The target is an ankyrin repeat-containing protein from Moumouvirus.

Target sequence: MINEYEFKKYLVDAIRIDNINSAIELIKKHKYYNVALDTSIKENYIMLVKYLIINKYCSIDDAIIISLENLQMEIFSYLKKFVTDLKPLLNVVILNNNADSIIQIMEKIQDPYNFFY

Starting binder sequence: DEVVERLEEILRTLRRRVRRLERRARERGADEDVIRKIRRFERQIRDLLEEVKRVDPEDISELMERIMALIFAIRFFRRYLRRRSRRRRRRRRR

Predicted structure:
Amino acid sequence: MINEYEFKKYLVDAIRIDNINSAIELIKKHKYYNVALDTSIKENYIMLVKYLIINKYCSIDDAIIISLENLQMEIFSYLKKFVTDLKPLLNVVILNNNADSIIQIMEKIQDPYNFFY
Amino acid sequence: DEVVERLEEILRTLRRRVRRLERRARERGADEDVIRKIRRFERQIRDLLEEVKRVDPEDISELMERIMALIFAIRFFRRYLRRRSRRRRRRRRR
Repeated sequence: MINEYEFKKYLVDAIRIDNINSAIELIKKHKYYNVALDTSIKENYIMLVKYLIINKYCSIDDAIIISLENLQMEIFSYLKKFVTDLKPLLNVVILNNNADSIIQIMEKIQDPYNFFY
Repeated sequence: DEVVERLEEILRTLRRRVRRLERRARERGADEDVIRKIRRFERQIRDLLEEVKRVDPEDISELMERIMALIFAIRFFRRYLRRRSRRRRRRRRR
């Protein structure tokens, strides 16, 4: 049985050589779903994010927040399609981050019209 | 509420950044058109700061959207200024 730190290390290794099958087997075996979600988003590995969301192992809301906080706009764009109201999630981001980080996040969204529609 | 306080903090941070942008533009001898645009951003920020103080909870979403639009407009303007500065340098070398 490996701990979360060791799991994250092996998962990062699998992601960086683009071995989705190895990454999925690590997740199935050890079930550190939240660590896997955070790691996948930070590594910008959308295929594994999709796996975690489609199989309902992780919250879509959590994934959106992590994506925004890490400026992963491609992953955010994919995830926002599953949410009807982003306002509560933006409130979480605003409450949990400093003003400079929030401004940076908002700059990356680029088009408020597309963000809300 | 807490979201309103954070929006106010965001606006104060934007105001500080825009005032710094105006100061630097004046030091570099920017055109009056450029200075006028920067001062327009300052007025927009001032107006939003007043609105935040009396915003109803139901209007927070609209206010946030307007703040995001302003952030985007300021970013776009900064990019314009950078491109304009690069074109001036190229013309002087020719």

All structures and binding effects described here are computational predictions, not laboratory measurements.

## Step 1: Positions 65, 72 and 75

The binder receives Glu65→Asp, Phe72→Leu and Arg75→Glu in helix 3, where the original residues contact target Phe116, Gln110 and Glu107, respectively. The calculation shows no clear preference, so the starting design remains the incumbent. Leu72 still meets Gln110. Asp65 forms a salt bridge with target Lys87, but Glu75 puts negative charge beside Glu107, and these effects may cancel.

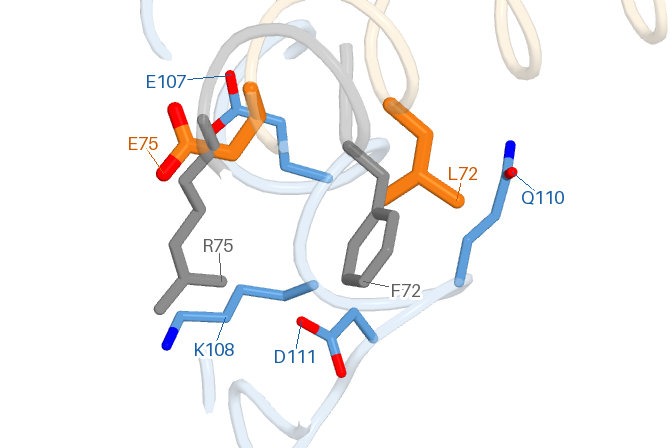
Phe72→Leu and Arg75→Glu, with old side chains gray, new ones orange, and target Glu107, Lys108, Gln110 and Asp111 blue. These views use one predicted model apiece and draw its polar contacts as dashes; the discussion ignores those that don't recur across predictions.

## Step 2: Positions 2, 17 and 61

Glu2→Ser and Ser61→Pro alter residues touching target Leu95 and Lys87, while Arg17→Lys changes a helix 1 residue that pairs with target Asp100 and rests on Ile103. Predicted binding is essentially unchanged, and the incumbent stays. Ser2 only grazes Leu95, Pro61 still meets Lys87, and Lys17 preserves the salt bridge, suggesting that either positive side chain serves.

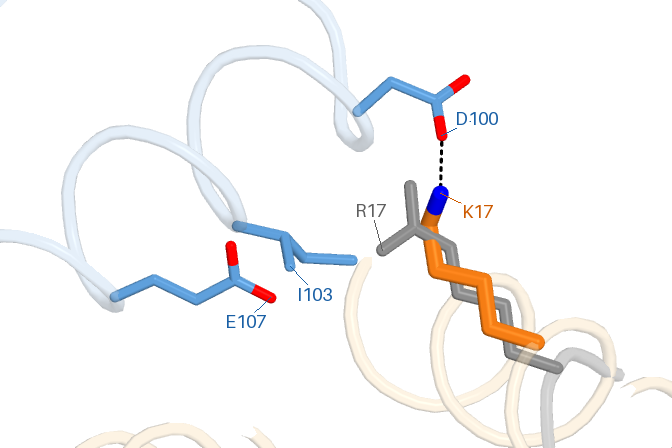
Arg17→Lys beside target Asp100, Ile103 and Glu107.

## Step 3: Positions 2 and 17

Glu2→Lys and Arg17→Met revisit the contact with target Leu95 and the salt bridge to Asp100. The result is a large predicted loss. Both new side chains scarcely reach the target. Since weakening the Leu95 contact is tolerated in step 2, the missing salt bridge is the likelier cause.

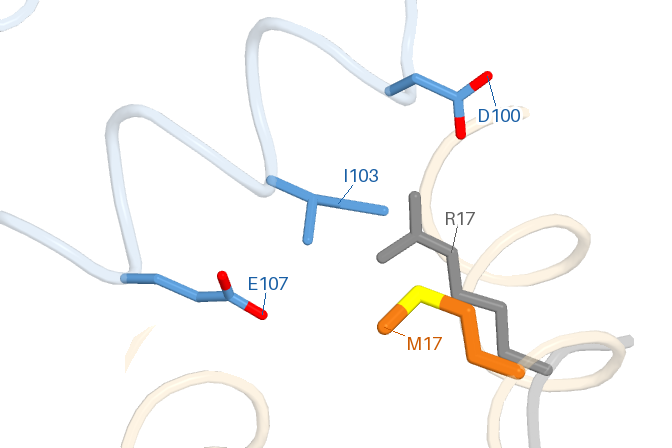
Arg17→Met with target Asp100, Ile103 and Glu107.

## Step 4: Positions 10, 14 and 69

This step combines Ile10→Leu, Leu14→Phe and Ala69→Phe. Ile10 lies against target Ala99, Ile102 and Ile103, Leu14 shares Ile103, and Ala69 grazes target Pro112. The modelled interface deteriorates sharply. Leu10 and Phe14 keep the same partners and Phe69 adds target Tyr113 and Tyr117, though binder Ile71 loses Ile103. The contacts do not readily explain the loss; poorer shape matching is one possibility.

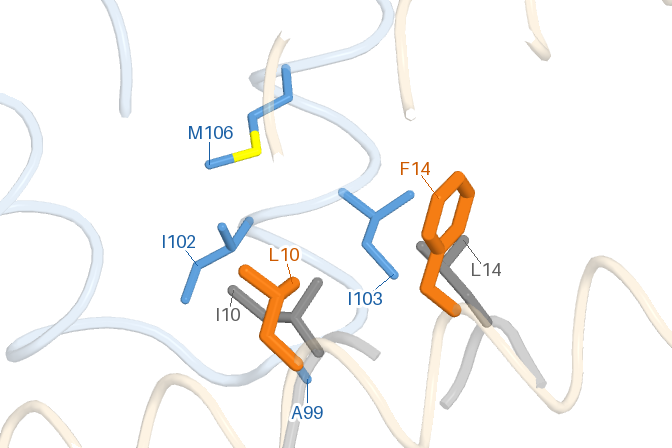
Ile10→Leu and Leu14→Phe with target Ala99, Ile102, Ile103 and Met106.

## Step 5: Positions 3, 69 and 71

The substitutions are Val3→Leu, Ala69→Asp and Ile71→Val. Val3 touches target Asn91 and Leu95, Ala69 sits at the margin, and Ile71 meets target Ile103, Met106 and Glu107. The combination is favored by the calculation and becomes the incumbent. Leu3 now covers target Ile94 and Leu95, Val71 retains Met106 and Glu107, and Asp69 brushes target Gln110. Better hydrophobic packing by Leu3 is plausible, although no substitution is isolated.

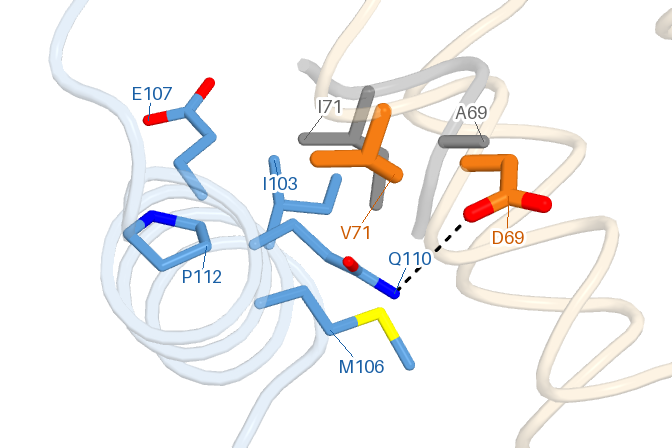
Ile71→Val and Ala69→Asp near target Ile103, Met106, Glu107, Gln110 and Pro112.

## Step 6: Positions 3 and 6

Leu3→Glu and Arg6→Asn replace two helix 1 residues lying on target Ile94 and Leu95; Arg6 also hydrogen-bonds to the target backbone at Ile94 and Asn97. A large predicted loss follows. Glu3 bonds to target Asn91 and Asn6 to the Ile94 backbone, but neither covers Leu95. Polar contacts apparently cannot replace that nonpolar packing.

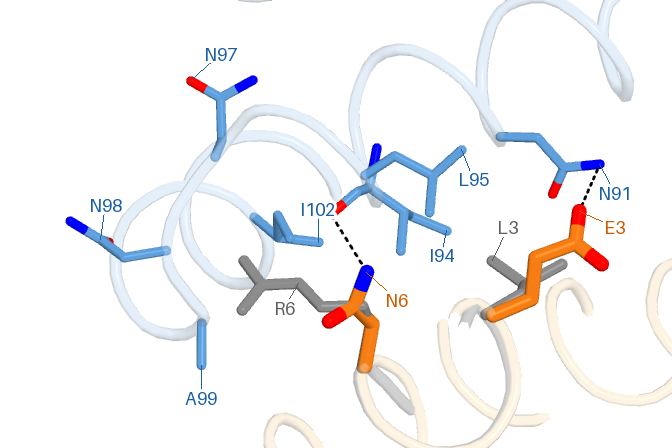
Arg6→Asn and Leu3→Glu beside target Asn91, Ile94, Leu95 and Asn97.

## Step 7: Positions 13, 68 and 72

Next come Thr13→Phe, Met68→Ile and Phe72→Ser. On the target, Thr13 touches Ala99 and Ile103, Met68 spans Leu90, Met106, Ile109 and Gln110, and Phe72 meets Gln110 and Asp111. The calculation strongly disfavors the set. Phe13 adds target Asp100, but Ile68 loses Leu90 and Ile109, and Ser72 loses Asp111. Thinner packing along helix 3 may be responsible, as may crowding by Phe13.

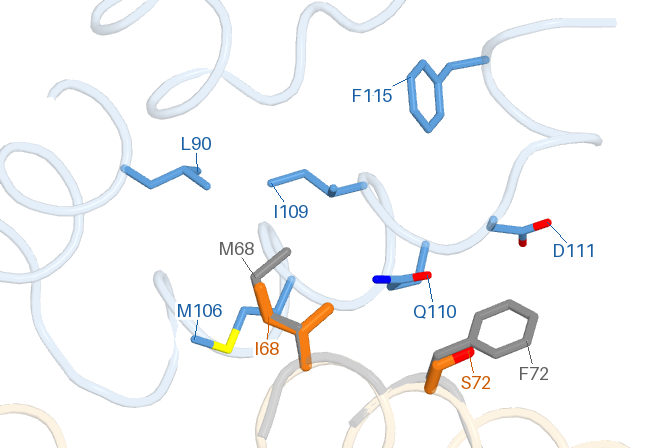
Met68→Ile and Phe72→Ser with target Leu90, Met106, Ile109, Gln110 and Asp111.

## Step 8: Positions 2 and 79

Glu2→Asp shortens a side chain touching target Leu95, and Arg79→Glu reverses a charge paired with target Asp111. The prediction hardly moves, leaving the incumbent in place. Asp2 skims Leu95 and Glu79 has no stable partner, so both original contacts appear dispensable.

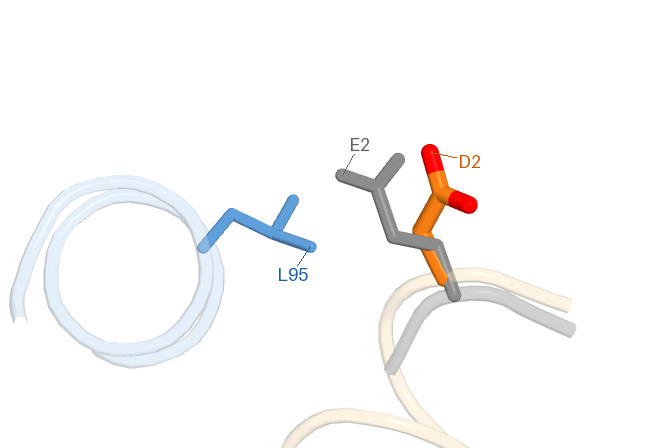
Glu2→Asp next to target Leu95.

## Step 9: Positions 75 and 76

Arg75→Ala trims a residue lying on target Glu107 near the like-charged Lys108; Phe76→Asp replaces one with no lasting target contact. There is no clear predicted gain or loss, and neither is retained. Ala75 still touches Glu107 and Asp76 remains unengaged, suggesting that neither position needs bulk.

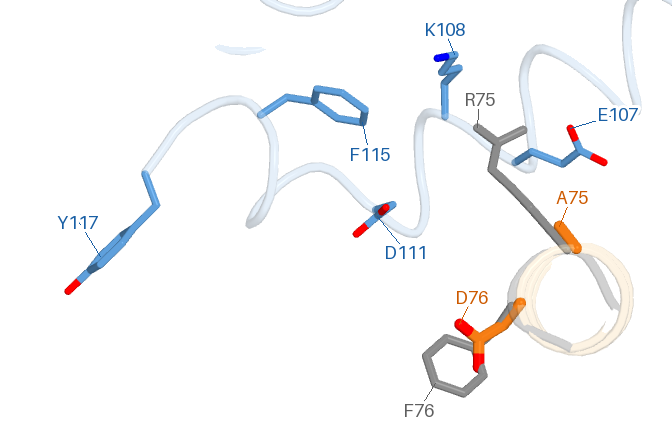
Arg75→Ala and Phe76→Asp with target Glu107, Lys108, Asp111, Phe115 and Tyr117.

## Step 10: Positions 6 and 68

Arg6→Leu replaces the residue bonded to the target backbone at Ile94 and Asn97, and Met68→Tyr the one spanning target Leu90, Met106, Ile109 and Gln110. The modelled interface deteriorates markedly. Leu6 makes nonpolar contacts, but its side chain cannot donate hydrogen bonds. Tyr68 gains a backbone hydrogen bond with Gln110 and loses Ile109. Either the lost donor or the rigid ring could be costly.

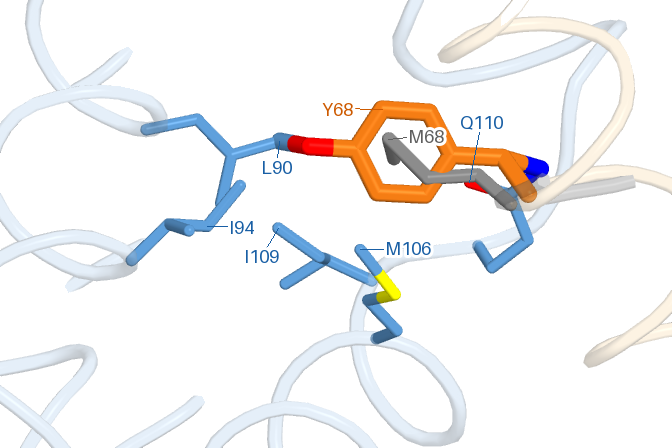
Met68→Tyr among target Leu90, Ile94, Met106, Ile109 and Gln110.

## Step 11: Positions 6 and 65

Arg6→Lys and Glu65→Asp both conserve charge. Arg6 holds the target backbone at Ile94 and Asn97, whereas Glu65 hardly reaches target Lys87. The modelled interface improves, giving a new incumbent. Lys6 keeps the Asn97 bond and the packing against target Ile94 and Leu95. Asp65 forms a salt bridge with Lys87, to which binder Ser61 now hydrogen-bonds, and binder Phe72 and Phe76 gain target Phe116. The Lys87 pairing may help, although it brings no net gain with the other substitutions of step 1.

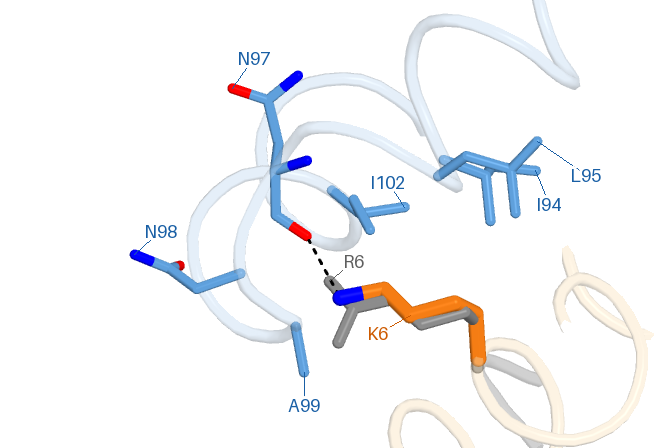
Arg6→Lys beside target Ile94, Leu95 and Asn97.

## Step 12: Positions 10, 64 and 79

Ile10→Leu, Met64→Ser and Arg79→Ile alter contacts with the target's Ala99/Ile102/Ile103 patch, Ile94 and Tyr117 backbone, respectively. The predicted loss is large. The binder shifts on the target, Ser64 trades Ile94 for a hydrogen bond to target Asn91, and Ile79 disengages. Lost methionine packing may matter, but Leu10, despite keeping its partners, is also suspect after step 4.

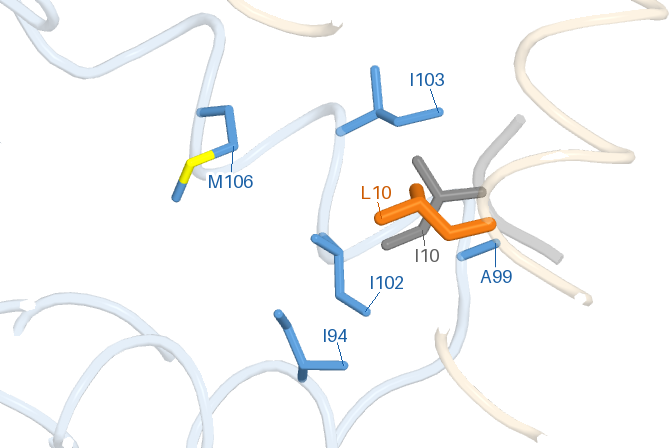
Ile10→Leu with target Ile94, Ala99, Ile102, Ile103 and Met106.

## Step 13: Positions 61 and 75

Ser61→Thr changes a hydrogen-bond partner of target Lys87, while Arg75→Tyr replaces a residue now linked to target Glu107 and Asn114. The calculation rates the variant about level with the incumbent, which stays. Thr61 rests against Lys87, and Tyr75 against target Glu107 and Asp111. Binder Arg78 takes over the Glu107 salt bridge, perhaps compensating.

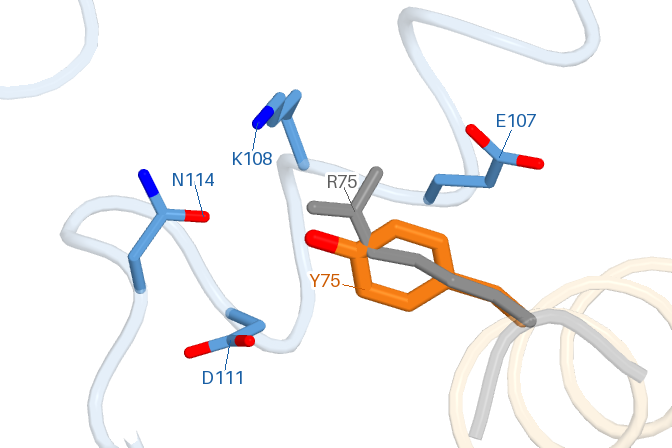
Arg75→Tyr near target Glu107, Lys108, Asp111 and Asn114.

## Step 14: Positions 71 and 76

Val71→Gln and Phe76→Tyr add polarity where Val71 meets target Met106 and Glu107, and Phe76 meets target Phe116. This pair is heavily disfavored by the calculation. Gln71 hydrogen-bonds to target Glu107 and Gln110, but binder positions 72 and 76 both lose Phe116. The new bonds may not repay the cost of stripping water from the glutamine.

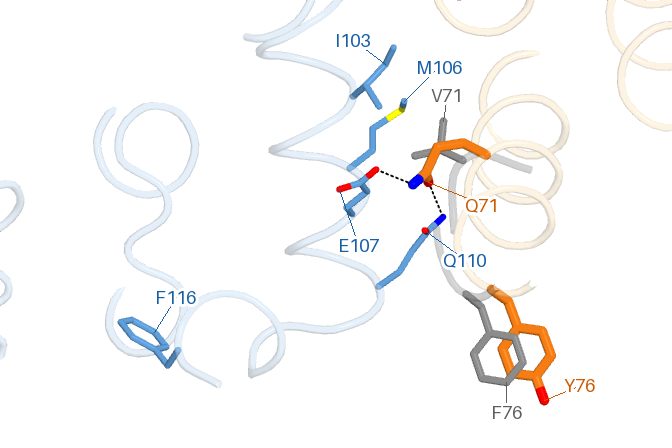
Val71→Gln and Phe76→Tyr with target Met106, Glu107, Gln110 and Phe116.

## Step 15: Positions 10 and 17

Ile10→Met changes the residue on target Ala99, Ile102 and Ile103, and Arg17→Gln the partner of target Asp100. The modelled interface deteriorates severely. Met10 exchanges Ala99 for target Met106, while neutral Gln17 makes only glancing contact. As in step 3, the broken salt bridge is a likely contributor.

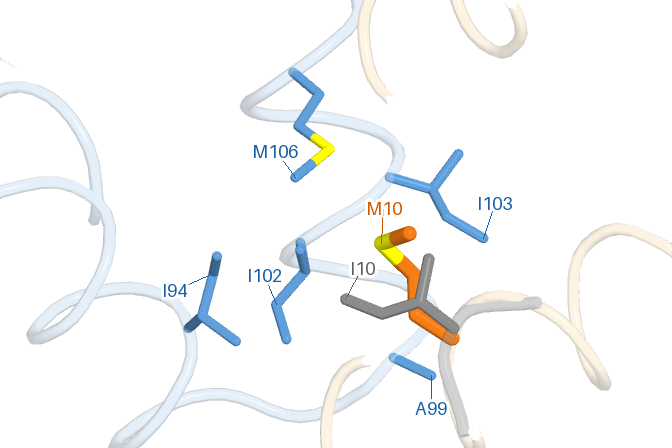
Ile10→Met among target Ala99, Ile102, Ile103 and Met106.

## Step 16: Positions 17, 68 and 69

Arg17→Lys, Met68→Val and Asp69→Asn affect residues that respectively pair with target Asp100, rest on Met106 and brush Gln110. The outcome is a predicted loss. Lys17 and Val68 keep those partners, but Asn69 disengages and binder Phe72 and Phe76 leave target Phe116. Because Lys17 is tolerated in step 2, suspicion falls on the other two, particularly the short, branched valine.

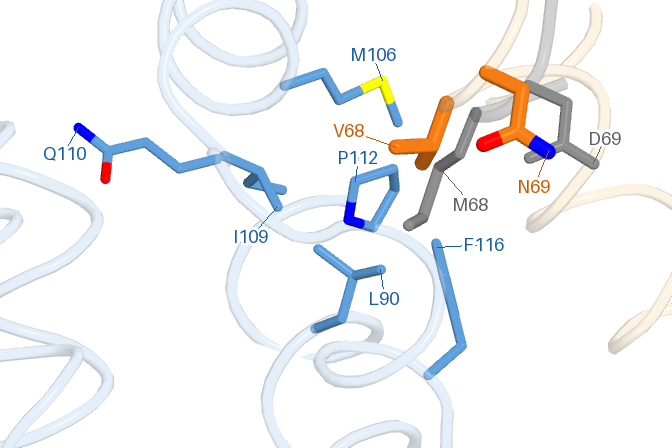
Met68→Val and Asp69→Asn near target Met106, Gln110, Pro112 and Phe116.

## Step 17: Positions 17 and 68

Arg17→Gln removes the charge facing target Asp100, and Met68→Arg introduces one where the binder meets target Met106. The calculation strongly disfavors the pair. Gln17 forms no salt bridge and Arg68 finds no stable contact, so electrostatic and hydrophobic losses probably combine.

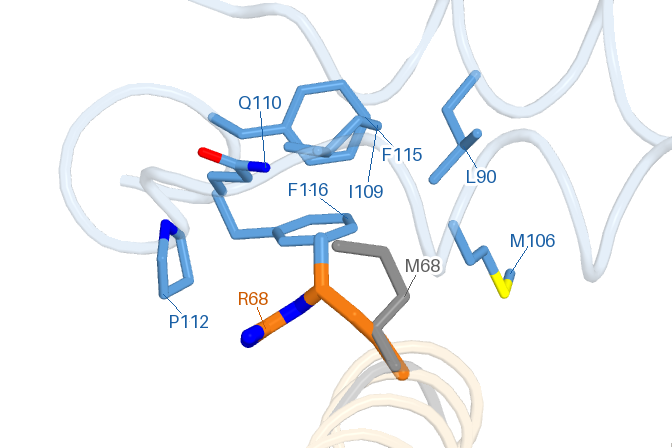
Met68→Arg with target Leu90, Met106, Ile109 and Gln110.

## Step 18: Positions 14 and 72

Leu14→Lys replaces a residue on target Ile103, and Phe72→Asn a ring touching target Gln110, Asp111 and Phe116. The modelled interface deteriorates. Lys14 still reaches Ile103, while Asn72 retains only Gln110. Charge beside a hydrophobic patch and reduced ring coverage are both plausible causes.

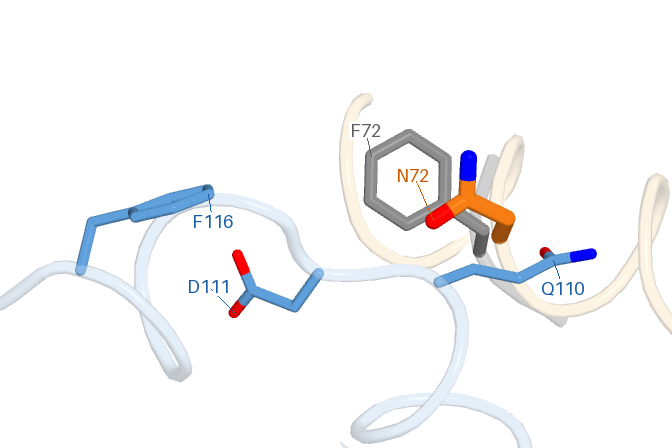
Phe72→Asn beside target Gln110, Asp111 and Phe116.

## Step 19: Positions 2, 76 and 79

Glu2→Arg, Phe76→Asp and Arg79→Ile change residues that graze target Leu95, touch Phe116 and bond to the Tyr117 backbone, respectively. Predicted binding is much the same, and the incumbent stands. Arg2 lies against Leu95, while Asp76 and Ile79 lose contact. These outer interactions seem minor, or are offset by others, such as a new salt bridge from binder Arg75 to target Asp111.

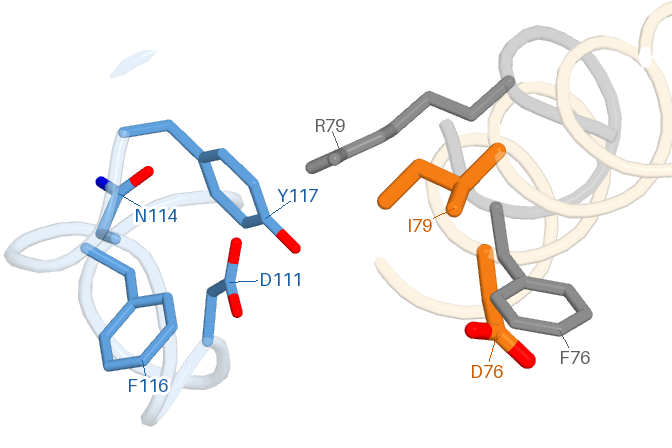
Arg79→Ile and Phe76→Asp with target Asp111, Asn114, Phe116 and Tyr117.

## What the target wants

The best design by prediction comes from step 11 and carries Val3→Leu, Arg6→Lys, Glu65→Asp, Ala69→Asp and Ile71→Val.

Final binder sequence: DELVEKLEEILRTLRRRVRRLERRARERGADEDVIRKIRRFERQIRDLLEEVKRVDPEDISELMDRIMDLVFAIRFFRRYLRRRSRRRRRRRRR

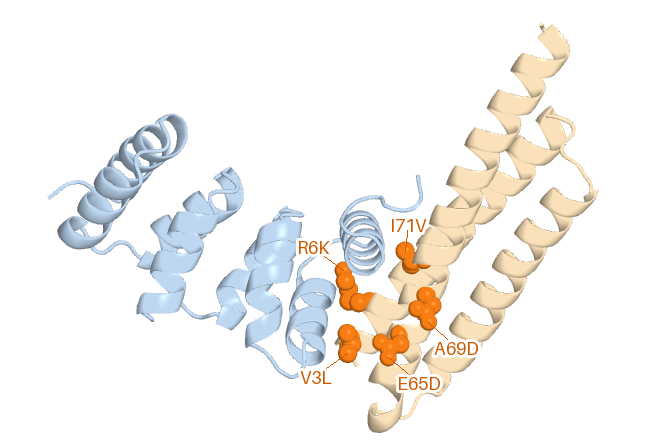
The final complex, with the target pale blue, the binder pale orange and side chains that differ from the start as orange spheres.

The predictions favor a binder whose helices 1 and 3 cover the target's hydrophobic surface at Ile94, Leu95, Ala99, Ile102, Ile103 and Met106. The preferred binder residues are Leu3, Ile10, Leu14, Met64, Met68 and Val71, with a sizeable nonpolar side chain alongside at 72. Because the substitutions come in groups, these individual preferences are inferences.

Around this core, the calculations favor arginine or lysine at binder position 17 for target Asp100, a long hydrogen-bond donor at 6 for the target backbone at Asn97, and probably aspartate at 65 for target Lys87. Binder positions 2, 61, 75, 76 and 79 appear more permissive. The predictions argue against neutralizing position 17, reshaping Ile10 or Met68, and trading nonpolar packing for polar side chains, even when those add hydrogen bonds.